Scientist: The target is a bacterial HEPN domain-containing protein: MNKTELEQLAEIRLKEAEILLKANCHHGAYYLAGYALEFTLKACIAKQIKAFDFPDKKLANDSYTHDLTKLFITAGLKQELTEHEKQNEDFKLNWAVASKWSEESRYENSIGEQEANNLYNAITDNSSGILPWLKKYL

The starting design is a 66-residue, three-helix minibinder: SESASEFIEQAIERFEDGEIPEDFLESFILEIVKNRDFSPEEADNVILFLEDAVMEFELKRFFGEQ

Modelled complex:
Amino acid sequence: MNKTELEQLAEIRLKEAEILLKANCHHGAYYLAGYALEFTLKACIAKQIKAFDFPDKKLANDSYTHDLTKLFITAGLKQELTEHEKQNEDFKLNWAVASKWSEESRYENSIGEQEANNLYNAITDNSSGILPWLKKYL
Amino acid sequence: SESASEFIEQAIERFEDGEIPEDFLESFILEIVKNRDFSPEEADNVILFLEDAVMEFELKRFFGEQ
Repeated sequence: MNKTELEQLAEIRLKEAEILLKANCHHGAYYLAGYALEFTLKACIAKQIKAFDFPDKKLANDSYTHDLTKLFITAGLKQELTEHEKQNEDFKLNWAVASKWSEESRYENSIGEQEANNLYNAITDNSSGILPWLKKYL
Repeated sequence: SESASEFIEQAIERFEDGEIPEDFLESFILEIVKNRDFSPEEADNVILFLEDAVMEFELKRFFGEQ
């Protein structure tokens, strides 16, 4: 799976999450919104593989995770993330929301409307969302 | 429910055939949310299961066949 496929998956996960929010399927929407950010981070990692022209098995193995913070580190974007948090307080708050996302959230029946909308907005907000900012590094 | 199980089986069969469109889940999500036989909780459970299956399939393709 290449960078372009990962980017397309991320856009589709967001569309699916929005559909689920409108249908009051808040838990599924929360779960898929987090995957949109995960796939975008994996697309950033896939760009690095092309840039080096040499597959790195450690890099590929480190990409096999659902931990968004680890994916930012693996993508080499941790410094950029930290610097943007200093520049944009709303972005910092949005990352605090998004970084709590875990694949294990599918086992939490307490995820409701507020949690799902908060995550979706933290990821997608046009001025301070994680995803519009992250797309600059694709 | 048996109709939820049938959706899951059809989705898995398509994954195992390879070449699955990136918007595959979207079409199933739209069918599931429009189906009045699914409660929102049932729809959530089916979507969560399908997303796990899609993610596992795509990660295997990314890292090579194991």

How does it sit on the target?

Colleague: The prediction gives it no reliable placement. Nothing here is measured in a lab: the structures are computed, and each effect is judged by how a model rates the interface.

Scientist: Take the binder replacement P40V, in helix 3, with no defined contacts to start from. Is it predicted to disrupt association?

Colleague: Yes, modelled association is disrupted. The mutant also lacks a settled pose, so contacts offer no explanation.

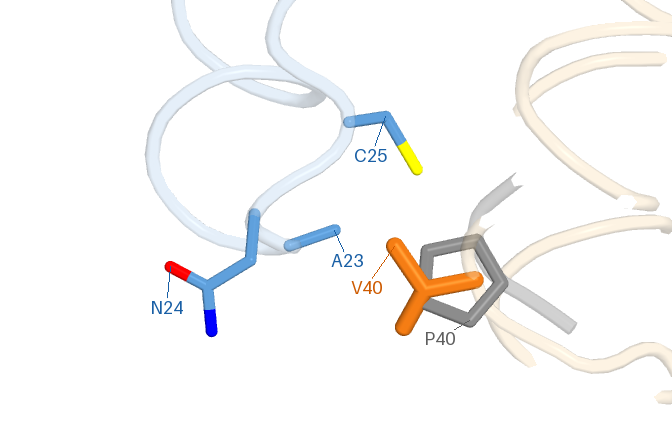
P40V near target A23, N24 and C25, with the old side chain gray, the new one orange and target residues blue. Throughout, dashed lines are the polar contacts of just the one model drawn; a bond that most other predictions lack is treated as absent in the text.

Scientist: Would A43E, in the same unplaced helix, be considered affinity-maturing?

Colleague: No, it erodes predicted affinity. The binder remains unplaced, leaving the cause unclear.

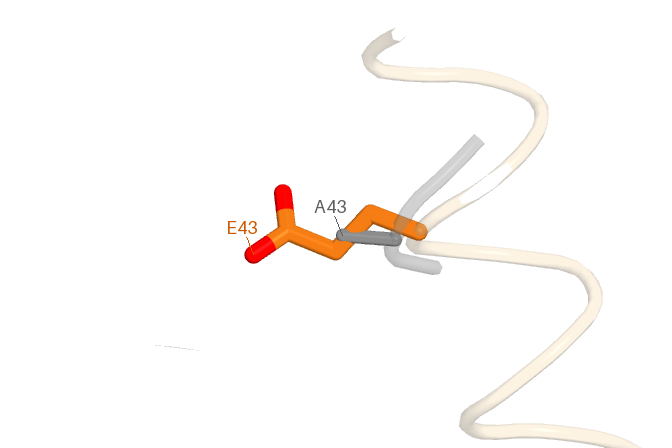
A43E, with no target residue close enough to draw.

Scientist: Can you tell me whether L30V, in helix 2 and also without known partners, damages the interface?

Colleague: Yes, binding likely suffers in the model. Valine offers less nonpolar surface, but there is no trustworthy pose to check that against.

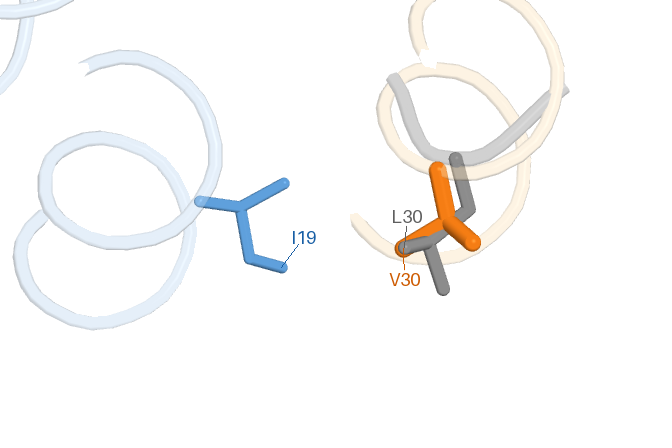
L30V beside target I19.

Scientist: Is E22Y, at a loop position with no established contacts, expected to increase affinity?

Colleague: No, a decrease is expected, again with no pose to explain it. The starting design remains the current lead.

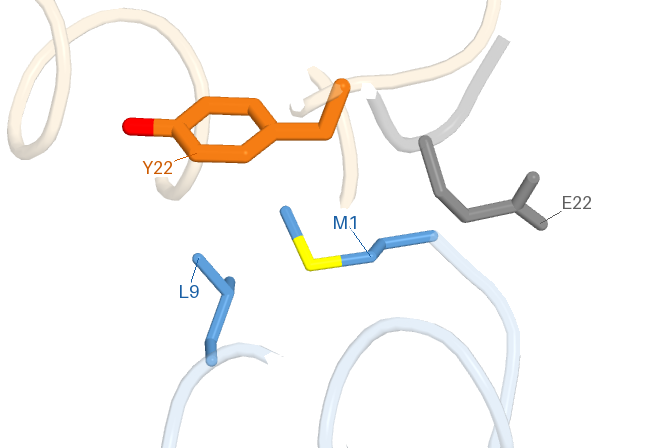
E22Y with target M1 and L9.

Scientist: Do L48V and F63Y together, both in the unplaced helix 3, disrupt association?

Colleague: No, predicted association is promoted, and a definite pose appears. V48 rests against target H27 and R106. Y63 lies against target S63 and Y64 and hydrogen-bonds to the S63 backbone. Tyrosine's added hydroxyl may help fix the position, though either replacement could be responsible. This mutant becomes the current lead.

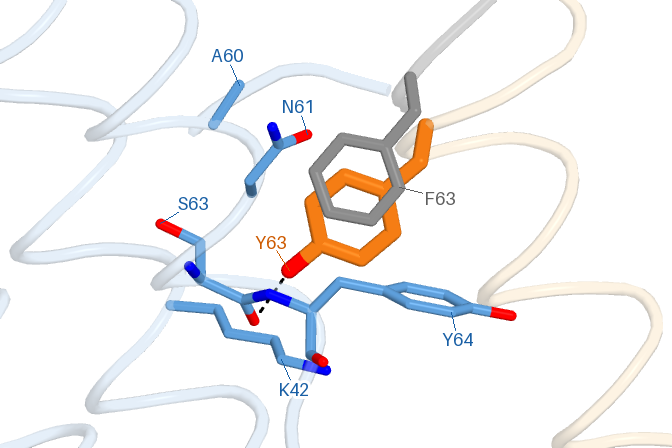
F63Y among target K42, S63 and Y64.

Scientist: Binder I47 now packs against target L20, while Q66, at the tail, has no lasting contact. Would I47F with Q66M mature affinity?

Colleague: No, predicted affinity erodes sharply and the pose is lost. A ring may be too bulky beside target L20, but the replacements are not tested apart.

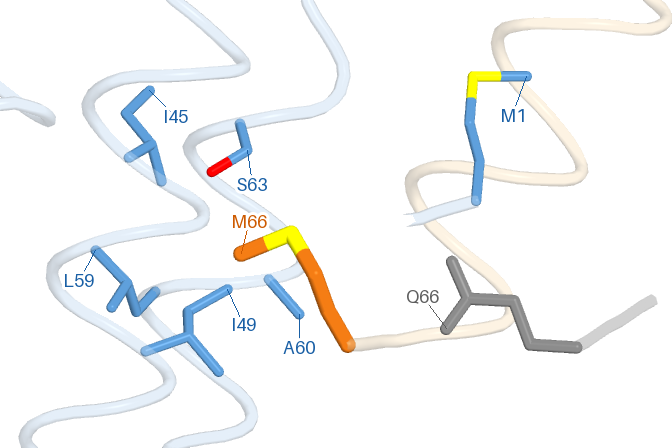
Q66M near target M1, L59, A60 and S63.

Scientist: In helix 3, A43 grazes target C25, and L59 brushes a target patch including Y35, F39, Y64 and H66. Does A43V with L59I damage the interface?

Colleague: Yes, modelled binding suffers, and the placement becomes uncertain. Both new side chains branch near the backbone, which may suit the helix poorly.

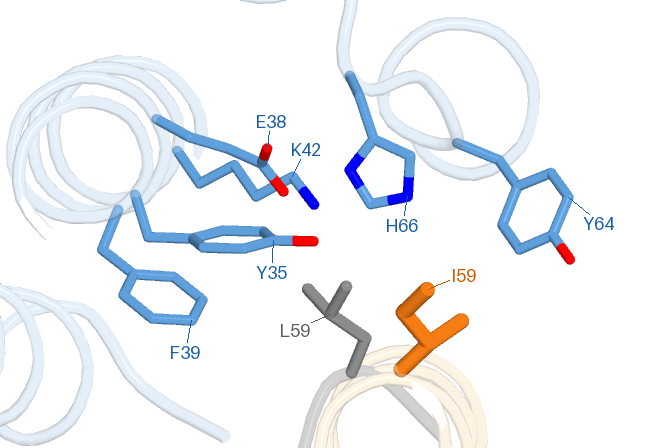
L59I facing target Y35, F39, Y64 and H66.

Scientist: Binder D44 sits against target C25 and H27 and hydrogen-bonds to the backbone of H27 and G28. Binder E58 touches target L9 and forms a salt bridge with R13. Is D44K with E58Y expected to increase affinity?

Colleague: No, a large decrease is expected, with no dependable pose. Lysine cannot accept hydrogen bonds as aspartate does, and tyrosine cannot form the salt bridge. Either loss could matter.

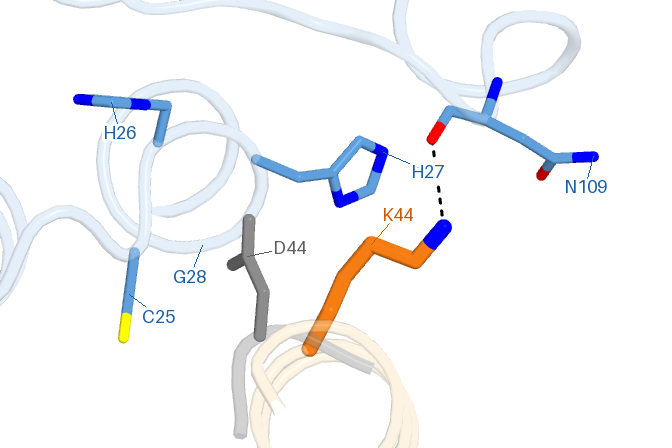
D44K beside target C25, H26, H27 and G28.

Scientist: Does D44M with L59I, changing that same backbone-binding aspartate and lightly touching leucine, disrupt association?

Colleague: Yes, predicted association is severely disrupted, and the pose dissolves. Methionine is a poor partner for backbone NH groups, although L59I may contribute too.

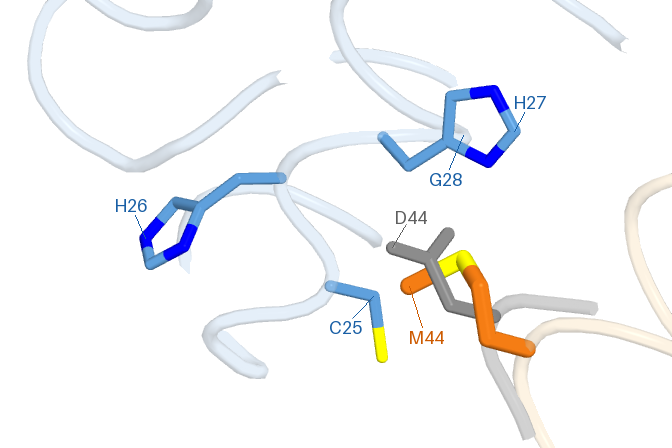
D44M beside target C25, H26, H27 and G28.

Scientist: Would D44Y alone, at that contact with the target backbone, be affinity-maturing?

Colleague: No, it greatly erodes computed affinity and leaves the binder unplaced. This isolates position 44. Its short carboxylate probably caps exposed NH groups where a target helix begins, which lysine, methionine and tyrosine would all do badly.

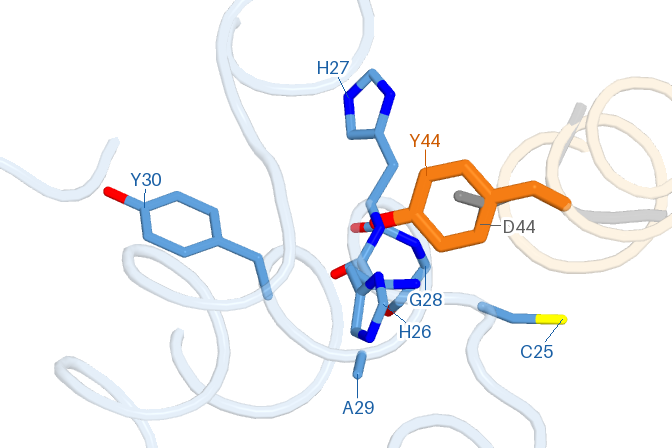
D44Y near target C25, H26, H27 and G28.

Scientist: E26, in binder helix 2, lies against target K15 and E16, with a salt bridge to K15 and a backbone hydrogen bond to E16. L59 still only skims its patch. Does E26L with L59F damage the interface?

Colleague: No, it likely benefits modelled binding. L26 gives up the salt bridge but keeps the packing and backbone bond, while F59 settles against target Y64 and H66. The ring may fill that aromatic patch better, and leucine may avoid repulsion from target E16, so the credit is uncertain. Both enter the current lead.

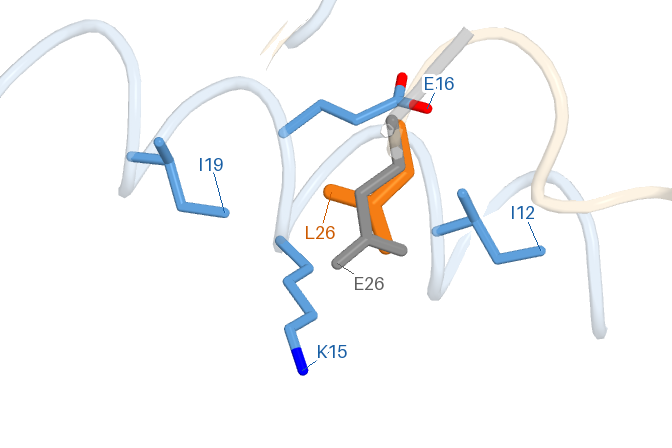
E26L with target I12, K15, E16 and I19.

Scientist: Binder I47 touches target L20, and binder E51 meets target G28, Y31 and L32. Is I47V with E51D expected to increase affinity?

Colleague: No, a decrease is expected, and the pose becomes unreliable. Valine may fall short of target L20, while aspartate keeps a charge against a largely nonpolar surface.

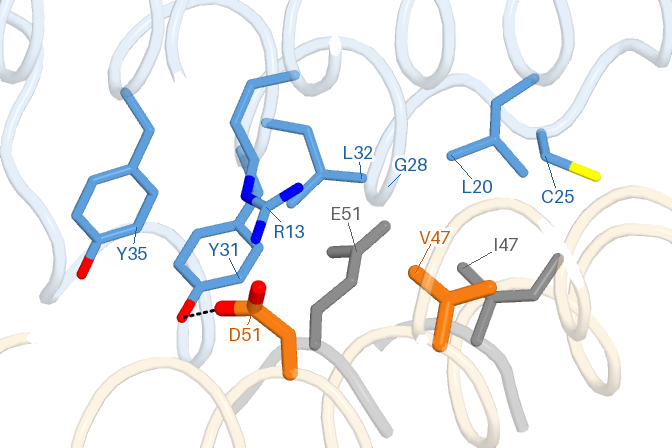
E51D and I47V with target L20, G28, Y31 and L32.

Scientist: Does E51A alone, facing those same target residues G28, Y31 and L32, disrupt association?

Colleague: No, predicted association is strongly promoted. A51 keeps contact with target Y31 and L32. Alanine probably fits snugly and spares the cost of burying a carboxylate, a cost aspartate would still pay. It joins the current lead.

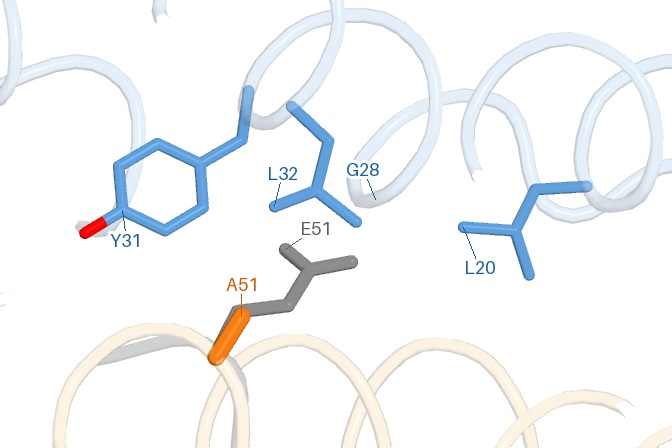
E51A facing target L20, G28, Y31 and L32.

Scientist: L25, in binder helix 2, packs against target E16 and L32. Would L25F mature affinity?

Colleague: No, predicted affinity erodes steeply. F25 touches the same residues, so the contacts do not explain it. The ring may simply be too large.

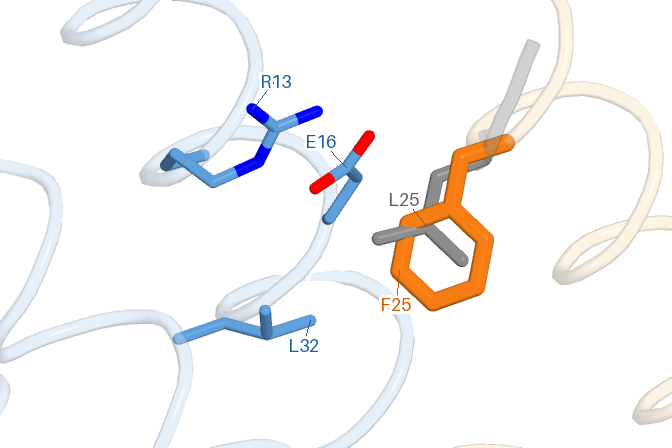
L25F with target R13, E16 and L32.

Scientist: Binder V33 touches target A23, and F59 lies against target Y64 and H66. Does V33R with F59L damage the interface?

Colleague: Yes, binding likely suffers in the model. R33 meets target I19 instead, and L59 meets target F39. Binder I29 and F62 pick up target I19 and S63 respectively, but binder Y63 loses a hydrogen bond to S63. That fits a preference for a ring at 59, though arginine could also be the cause.

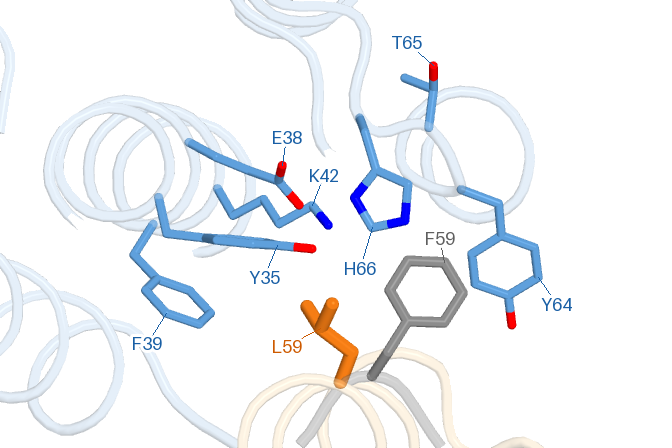
F59L among target Y35, F39, Y64 and H66.

Scientist: Neither E2 in binder helix 1 nor D23 in the following loop holds a steady contact. Is E2L with D23E expected to increase affinity?

Colleague: No, a decrease is expected. L2 makes no lasting contact and E23 only grazes target I12, so the interface gives no clear reason.

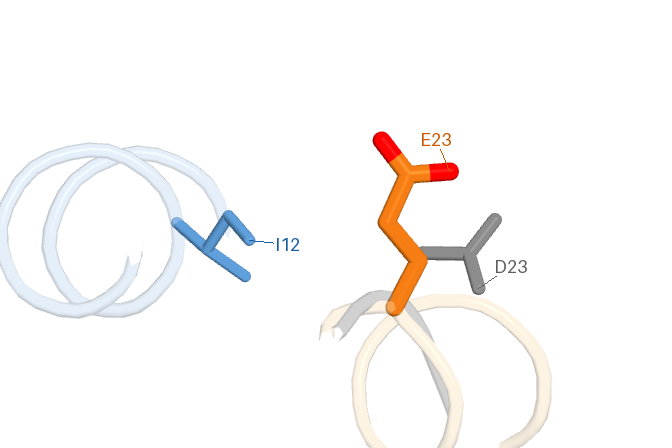
D23E near target I12.

Scientist: Binder I29 packs against target E16 and L20, and binder M55 against target R13, Y35 and F39. Does I29M with M55D disrupt association?

Colleague: Yes, predicted association is badly disrupted, and no firm pose remains. Aspartate probably sits poorly against those aromatic rings, even with arginine nearby, though I29M may share the blame.

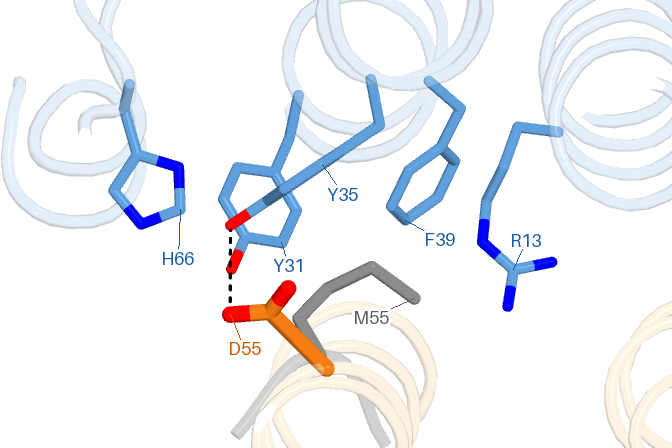
M55D among target R13, Y31, Y35 and F39.

Scientist: Which design comes out best overall?

Colleague: The one carrying E26L, L48V, E51A, L59F and F63Y. It has a confidently predicted interface and ranks far above the start: SESASEFIEQAIERFEDGEIPEDFLLSFILEIVKNRDFSPEEADNVIVFLADAVMEFEFKRFYGEQ

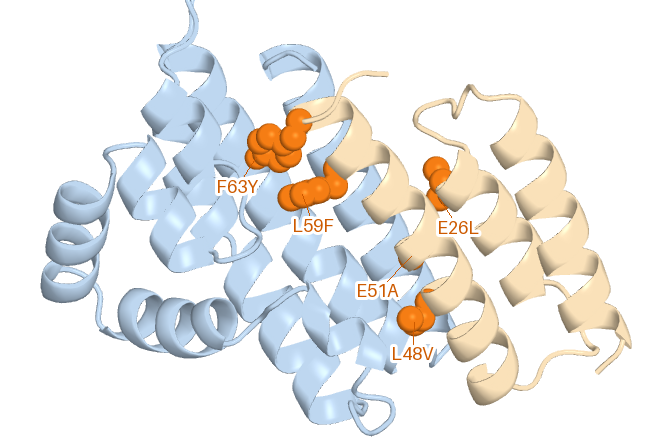
The final complex, with the target pale blue, the binder pale orange and side chains that differ from the start as orange spheres.

Scientist: What does this target want from a binder?

Colleague: The predictions favor a mostly nonpolar face on helices 2 and 3, with a few polar anchors. Binder L25, L26, I29, L30 and V33 cover the target helix from K15 to A23, with L25 also reaching L32. On helix 3, binder I47 meets target L20, V48 meets H27 and R106, and M55 meets Y35 and F39.

The clearest preferences are aspartate at 44 for the target backbone at H26 to G28, a small uncharged side chain at 51 against target Y31 and L32, and leucine over phenylalanine at 25. Aromatics at 59 and 63 near target Y64 also look favorable, with Y63 hydrogen-bonding to target K42 and S63, though that evidence comes from paired replacements. Binder D52 and R61 form salt bridges with target R106 and E5, but neither is varied.

The predictions argue against replacing D44, putting an acid at 51 or adding bulk at 25, and less certainly against resizing I47 or charging position 55.